Client: What is the starting design, and how does it sit on its target?

Consultant: It is a 69-residue minibinder against the START domain of a bacterial coenzyme Q-binding protein, COQ10. Everything said here about structures and binding comes from computed predictions, not measurements.

Client: Here is the target: MKLFRFEAVQVIPAPIEKVWGFFSDPRNLKILTPPYMGFDILTPVSAQMEAGLIIEYTVRPLFGIPMQWVTEITHVAPLHFFVDEQRFGPYRFWHHRHEFEPIAGGVRMVDLVHYALPLPVLESTLHRWLVRPRIEEIFSFRRAKIIELFGPEP

And the starting binder: NQGADKLSPAELRAFVRFVYRQNRDLYREQGPGSERARRQFEEARAKLRELLGAEEFDRVAAEEDAAAQ

In silico complex, binder last:
């Protein structure tokens, strides 16, 4: 199994409590996802993220084809980090750590994703041409949306 | 949906096979009583058929269904 790594860093010009409040609310997940993904949460979600939370949703990551995804929130350290992991979905492995560090001028947010593909024999081609570009598009959209909501990086 | 032309025919078939299997297995697990799962599977089938072409998709789907028995 080849484990790929993606990292994005963004400074958000807002206090940690405001940033954490936004990102730790599962109802806000859709706001940060590109509309073409057809992101549709299928389970009731509360305003507060807790370890053990299961989120079931439908997404259209490639070619408009619907796929089911089940996420578990496995770790929550308030004002510091949380982790979501795939329990069922298109990846063989998916682990997404969201870190938040107060700094001068705002919050330094890090998205660290580790993932593996379901088709080992096609790993390099599928990753290079379809998966990695799609992850980059998703996080580019996320970056732009965060700027719209909180303002540009200092 | 840019990128399909970057896959060989064999690579595209492997991708379609994987996605077909995942959606079929979801539908079978949730059963005929789930209209949402049924509609999702029907939508996925239609899009995969459009992507790979009717004759090749029908062959892939038949192979997957036979292997699942």
């Amino acid at each position: 199994m080849k484990l790929f790594r993606f990292e994005a860093v963004q400074v958000i010009p807002a206090p940690i409590e405001k940033v954490w409040g936004f990102f730790s609310d599962p109802r806000n997940l859709k706001i940060l996802t590109p509309p073409y993904m057809g992101f549709d949460i299928l389970t009731p979600v509360s305003a507060q993220m807790e370890a053990g939370l299961i989120i079931e949703y439908t997404v259209r990551p490639l070619f408009g084809i619907p796929m089911q995804w089940v996420t578990e929130i496995t770790h929550v350290a308030p004002l510091h980090f949380f982790v979501d992991e795939q329990r069922f979905g298109p990846y063989r492995f998916w682990h997404h750590r969201h870190e938040f560090e107060p700094i001068a001028g705002g919050v330094r947010m890090v998205d660290l994703v580790h993932y593996a593909l379901p088709l080992p024999v096609l790993e390099s081609t599928l990753h290079r041409w379809l998966v990695r570009p799609r992850i980059e598009e998703i996080f580019s959209f996320r970056r732009a949306k965060i700027i719209e909501l909180f303002g540009p990086e200092p | 949906n840019q990128g399909a032309d970057k896959l060989s025919p064999a690579e595209l078939r492997a991708f379609v096979r994987f996605v077909y299997r995942q959606n079929r297995d979801l539908y079978r697990e949730q059963g005929p009583g789930s209209e949402r799962a049924r509609r999702q599977f029907e939508e996925a089938r239609a899009k995969l058929r459009e992507l790979l072409g009717a004759e090749e998709f029908d062959r892939v789907a038949a192979e997957e269904d036979a292997a699942a028995q």

Consultant: The binder's opening loop and first helix lie against a hydrophobic surface that includes target F63, L119, L122 and L130. Its second helix follows the target loop from R60 to P66 and reaches polar strand residues E56 and T58.

Client: What does L26Y do, in the binder's first helix?

Consultant: It brings a predicted gain and becomes the running best. Leucine only packs against target Q68, whereas tyrosine also hydrogen-bonds to Q68 and E56. A ring tipped with a hydroxyl probably suits this polar patch.

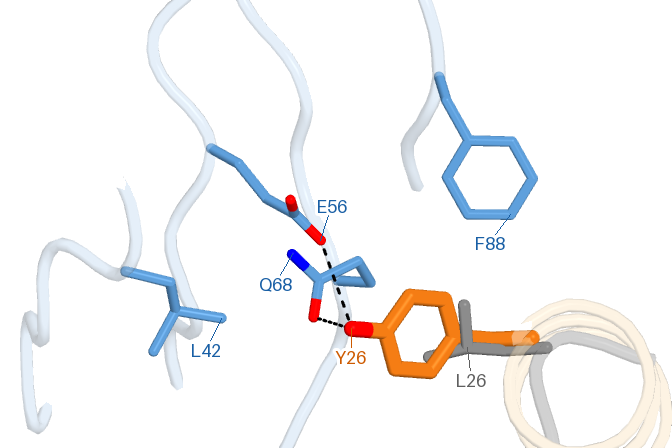
L26Y beside target L42, E56, Q68 and F88, with the old side chain gray, the new one orange and the target's residues blue. These views use one predicted model apiece and draw its polar contacts as dashes; the description keeps to bonds found in a majority of the models.

Client: And E11V with L48Y, one in each helix?

Consultant: The prediction is essentially unchanged, so neither is kept. Valine trades glutamate's packing and hydrogen bond with target T125 for contact with L126, still touching L122. Tyrosine meets target I65 just as leucine does, finding no new partner.

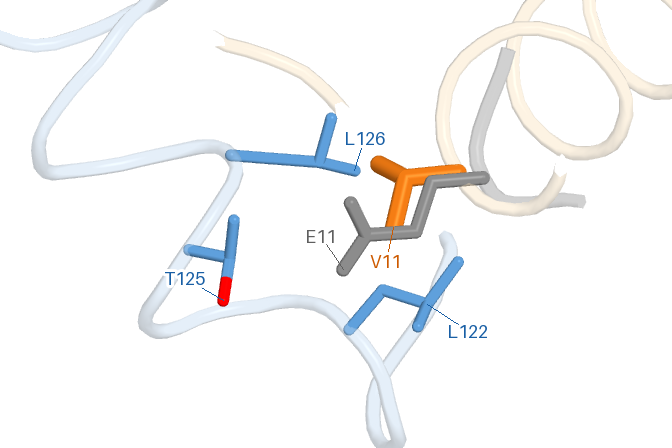
E11V with target L122, T125 and L126.

Client: How about K6R in the opening loop, with L51N in the second helix?

Consultant: That pair gives a predicted loss. Arginine still lies against target W129, and asparagine against F63, while binder F15 gains target L130. A polar amide may be a poor replacement for leucine beside an aromatic ring, but either mutation could be responsible.

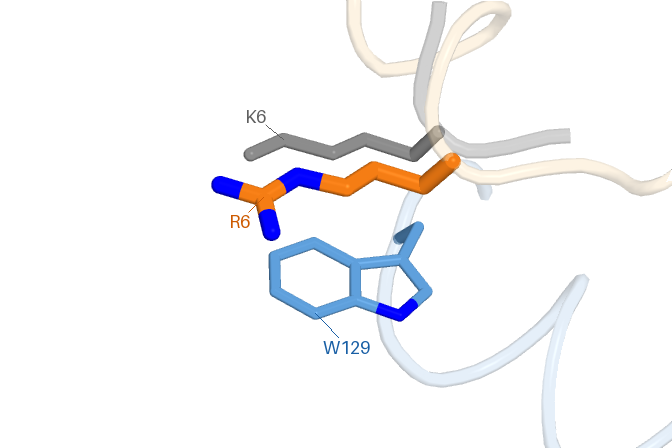
K6R with target W129.

Client: What happens with G3F in the opening loop?

Consultant: A loss is predicted. Glycine only grazes target W129 and L130. Phenylalanine packs against F63 and L130, but binder Q2 loses its contact with F63. The ring may displace its neighbor, or the loop may need glycine's flexibility.

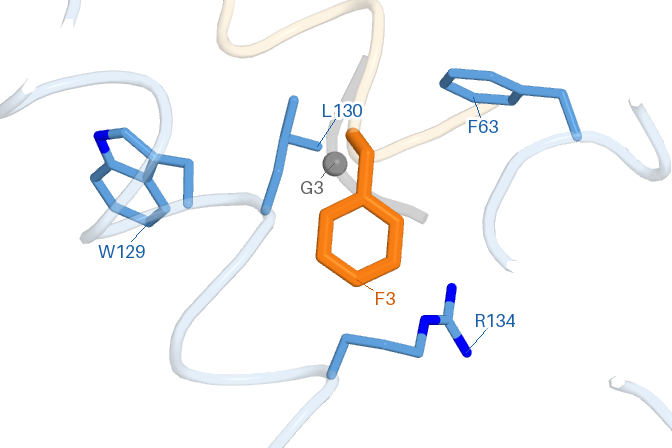
G3F with target F63, W129, L130 and R134.

Client: What about A14I in the first helix, with S34D in a loop?

Consultant: This variant is a predicted gain, and both mutations join the running best. Alanine touches target L122, while isoleucine also reaches L119, plausibly filling out a hydrophobic patch. Binder L7 gains target L130, and binder E11 leaves T125. Neither serine nor aspartate at 34 steadily touches the target, though that doesn't rule out a contribution.

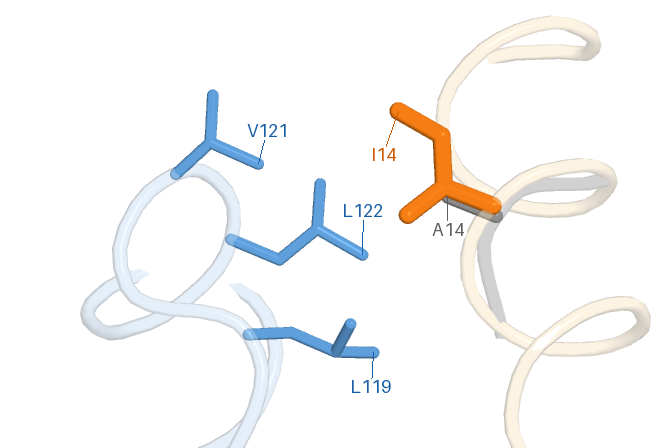
A14I with target L119, V121 and L122.

Client: And L51Q by itself?

Consultant: The predicted loss is large. Glutamine touches target F63 as leucine does, so the explanation probably lies in chemistry: an amide shielded from water gets no good hydrogen-bond partner from that ring. The earlier variant containing L51N fits this reading.

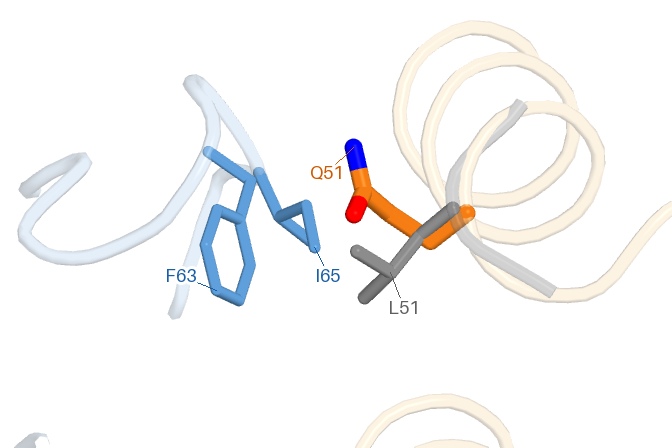
L51Q with target F63 and I65.

Client: Suppose I14R is combined with R36D, in the second helix?

Consultant: Together they produce a predicted loss. Arginine at 14 keeps target L122 but loses L119, and brings charge to a greasy patch. Aspartate at 36 gives up arginine's packing on target L42 and has no steady partner. Either could matter.

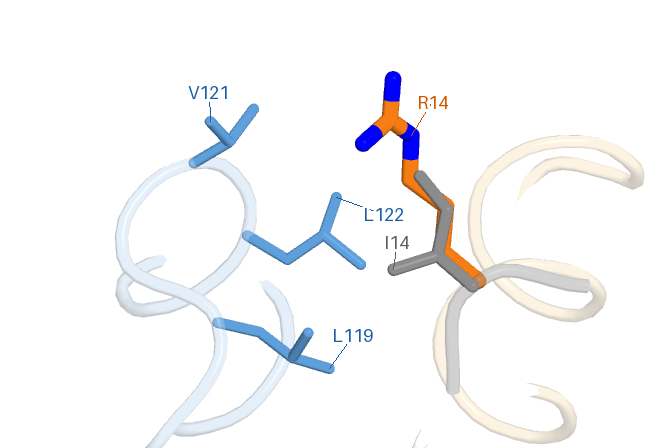
I14R with target L119, V121 and L122.

Client: How do Q22K and L48I fare, one in each helix?

Consultant: They yield a predicted gain, and both enter the running best. Like glutamine in the preceding running best, lysine packs on target M67 and hydrogen-bonds to the G89 backbone. Isoleucine keeps leucine's contact with target I65, which binder V19 now touches too. The fit may be snugger, but such similar contacts don't show which mutation helps.

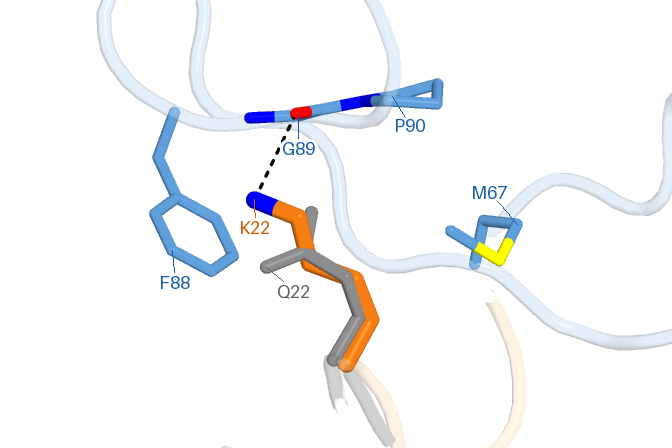
Q22K with target M67, F88, G89 and P90.

Client: What does F18I do in the first helix?

Consultant: It comes out as a predicted loss. Phenylalanine spans target P90, P118 and L119, and isoleucine misses P90. Binder Y26 gains target F88, but binder I14 loses L119, L7 loses T125, and Q2 loses its backbone hydrogen bond to R134. The smaller, branched side chain may seat the helix differently.

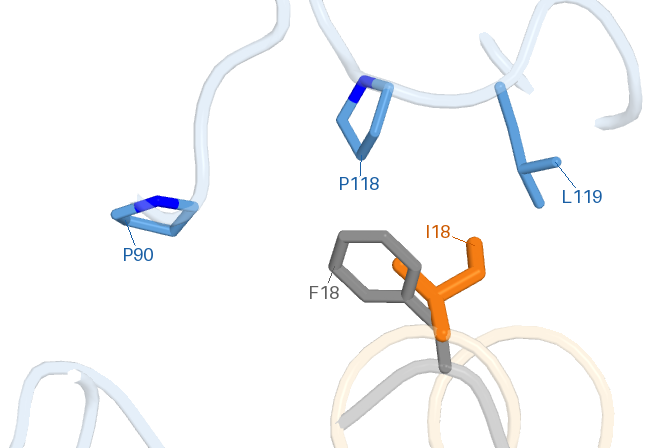
F18I with target P90, P118 and L119.

Client: And F18W, together with E11Q?

Consultant: The prediction holds level, and the running best stays. Tryptophan keeps phenylalanine's partners and adds target M67, while binder V19 loses M67 and binder F15 loses L130. Glutamine at 11 packs on target L122 as glutamate does. A larger ring seems tolerable in this pairing.

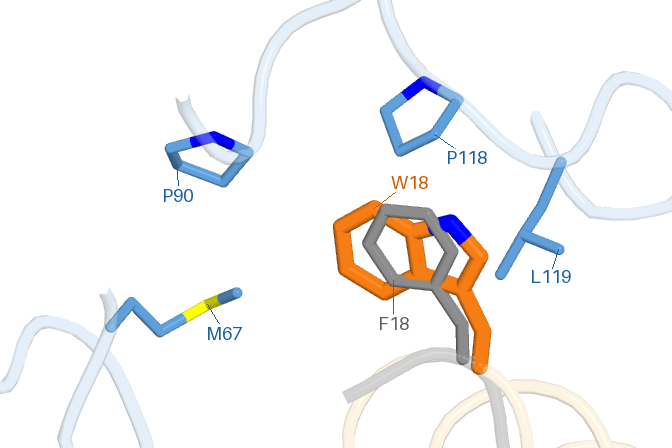
F18W with target M67, P90, P118 and L119.

Client: What about A4Y in the opening loop, with E43L in the second helix?

Consultant: Here there is a large predicted loss. Tyrosine touches target F63, as alanine does. Leucine keeps target P66 but cannot form glutamate's salt bridge with R60, and binder I48 loses target I65. This variant alone cannot separate the mutations' effects.

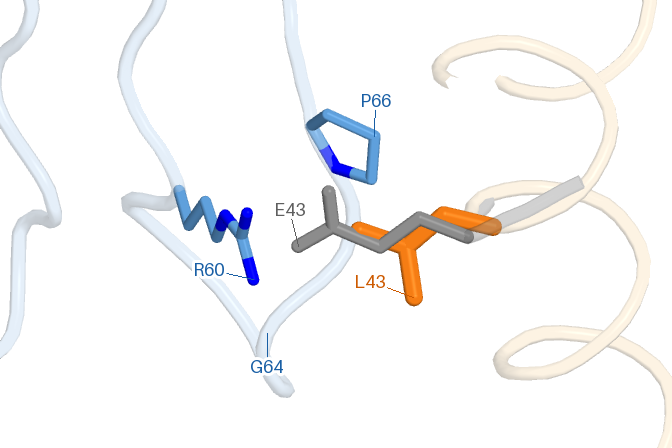
E43L with target R60, G64 and P66.

Client: What if binder position 26 changes again, with Y26R?

Consultant: The result is a predicted loss. Arginine still packs on target Q68, and exchanges tyrosine's hydrogen bond there for one to T58 and a salt bridge with E56. Those attractive contacts don't explain the outcome. Perhaps a rigid ring with a polar tip fits better than a flexible, charged chain.

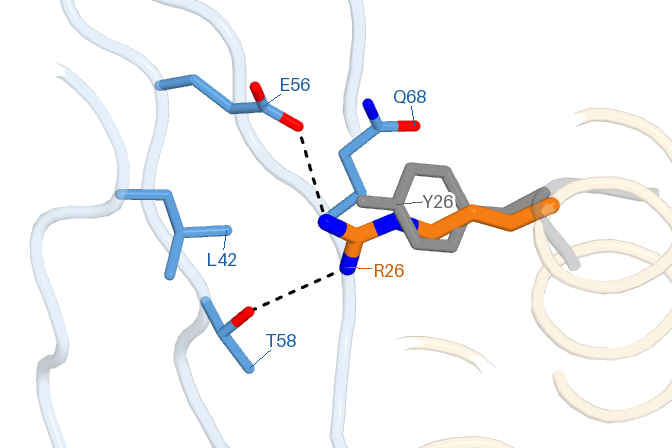
Y26R with target L42, E56, T58 and Q68.

Client: And E11A with F18Y?

Consultant: A predicted loss follows. Alanine only brushes target L122, where glutamate packs, and L126. Tyrosine keeps phenylalanine's partners and adds a hydrogen bond to the target P90 backbone. However, binder L7, I14 and F15 lose target T125, L119 and L126, respectively. Looser packing may outweigh the new bond, with either mutation the possible cause.

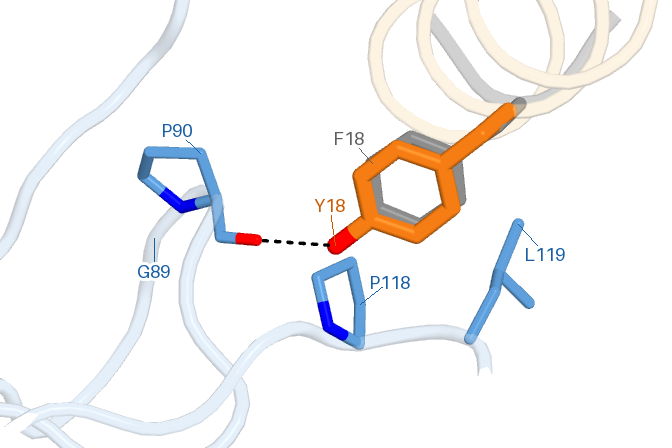
F18Y with target G89, P90, P118 and L119.

Client: What comes of Q2R, near the binder's N-terminus?

Consultant: No real change is predicted, so it isn't adopted. Arginine gives up glutamine's packing on target L62 and F63 and its hydrogen bond to the F63 backbone. It keeps the packing and backbone hydrogen bond with target R134, now near a like charge, and gains a salt bridge with E137. Binder F15 loses target L130. These exchanges may roughly cancel.

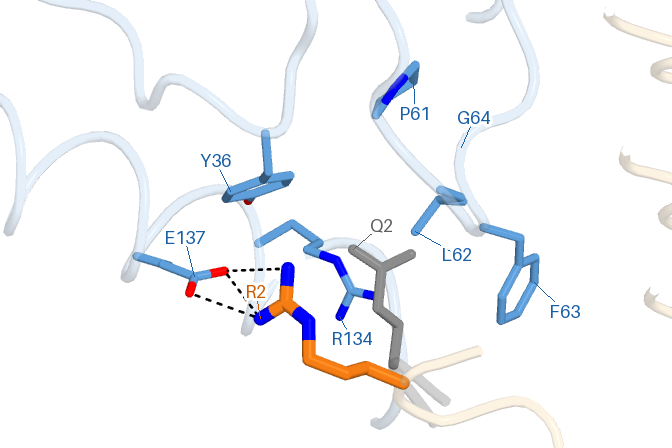
Q2R with target Y36, P61, L62, F63, G64, R134 and E137.

Client: How about G3A with K47E, in the second helix?

Consultant: They amount to a predicted loss. Alanine reaches target F63, while binder Q2 loses its hold on L62 and F63. Glutamate packs on target G64 and I65 as lysine does. The echo of G3F suggests that a side chain at 3 crowds Q2, though the charge reversal may contribute.

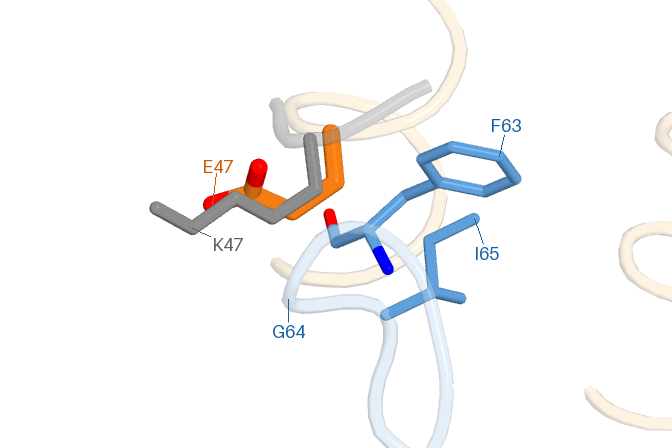
K47E with target F63, G64 and I65.

Client: What does E43I do alone?

Consultant: It leaves the prediction about even and isn't kept. Isoleucine retains target P66, while the salt bridge with R60 and binder I48's contact with target I65 both disappear. Those same contacts vanish with A4Y and E43L, so their absence is unlikely to explain that large loss by itself.

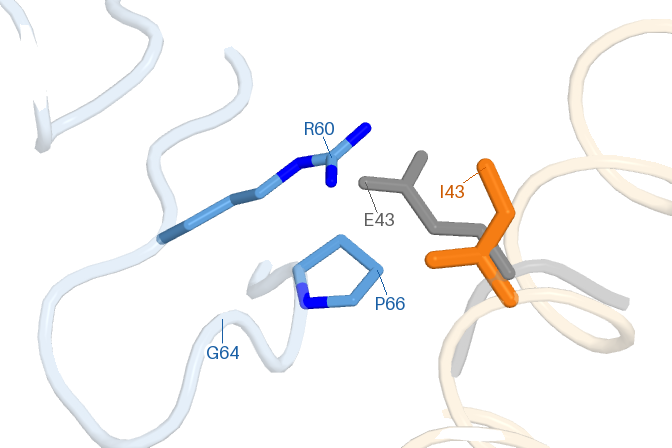
E43I with target R60, G64 and P66.

Client: And A4Y alone?

Consultant: That is a predicted loss, though smaller than with E43L. Tyrosine has the same partner as alanine, target F63, and binder F15 loses target L130. Tyrosine therefore probably accounts for part of the pair's loss, but the contacts don't show why.

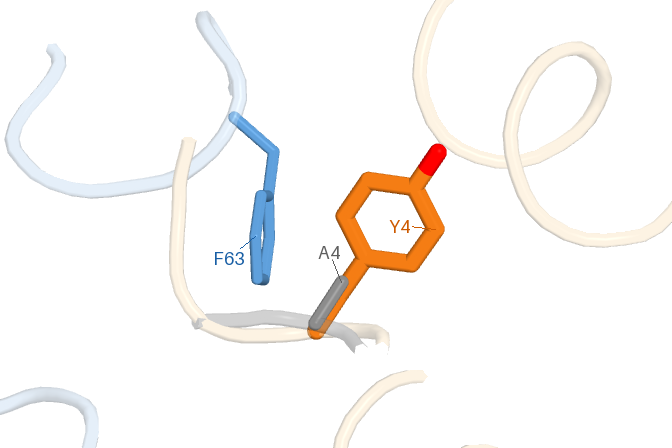
A4Y with target F63.

Client: What about A4L?

Consultant: The predicted effect is neutral, leaving the running best in place. Leucine also packs on target F63, while binder F15 loses L130 and binder I48 loses I65. Since F15 slips here too, tyrosine's cost may instead come from its rigid ring or hydroxyl.

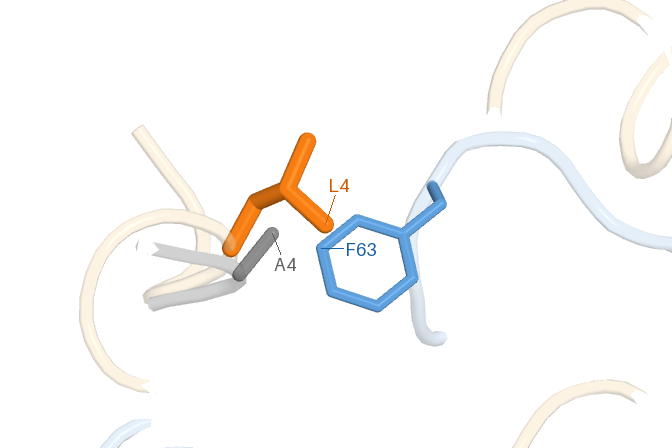
A4L with target F63.

Client: Which design is best overall?

Consultant: The one carrying A14I, Q22K, L26Y, S34D and L48I. It shows a large predicted gain over the start, and its interface is modelled with confidence.

Its sequence is: NQGADKLSPAELRIFVRFVYRKNRDYYREQGPGDERARRQFEEARAKIRELLGAEEFDRVAAEEDAAAQ

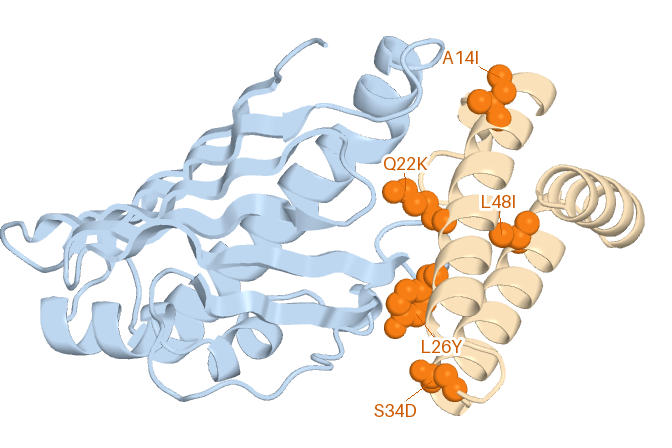
The whole final complex, with the target pale blue, the binder pale orange and side chains that differ from the start as orange spheres.

Client: So what does this target want from a binder?

Consultant: The predictions favor a continuous hydrophobic face with polar contacts alongside. Binder L51 against target F63 is the clearest case for a nonpolar side chain. Binder I14 covers target L119 and L122, and a ring like F18 spans P90, P118 and L119. Binder F15, V19 and I48 extend that face over target L62, F63, I65 and M67, although position 15 and position 19 are never varied.

On the polar side, they favor tyrosine at binder 26 against target Q68. Lysine at 22, bonded to the target G89 backbone, is supported only together with I48, just as I14 arrives only with D34. Binder positions 2, 11 and 43 tolerate some substitutions.

They argue against amides at 51, isoleucine at 18, arginine at 26, tyrosine at 4 and, most likely, replacing glycine at 3. An added salt bridge or hydrogen bond does not guarantee a predicted gain, especially when the surrounding packing loosens.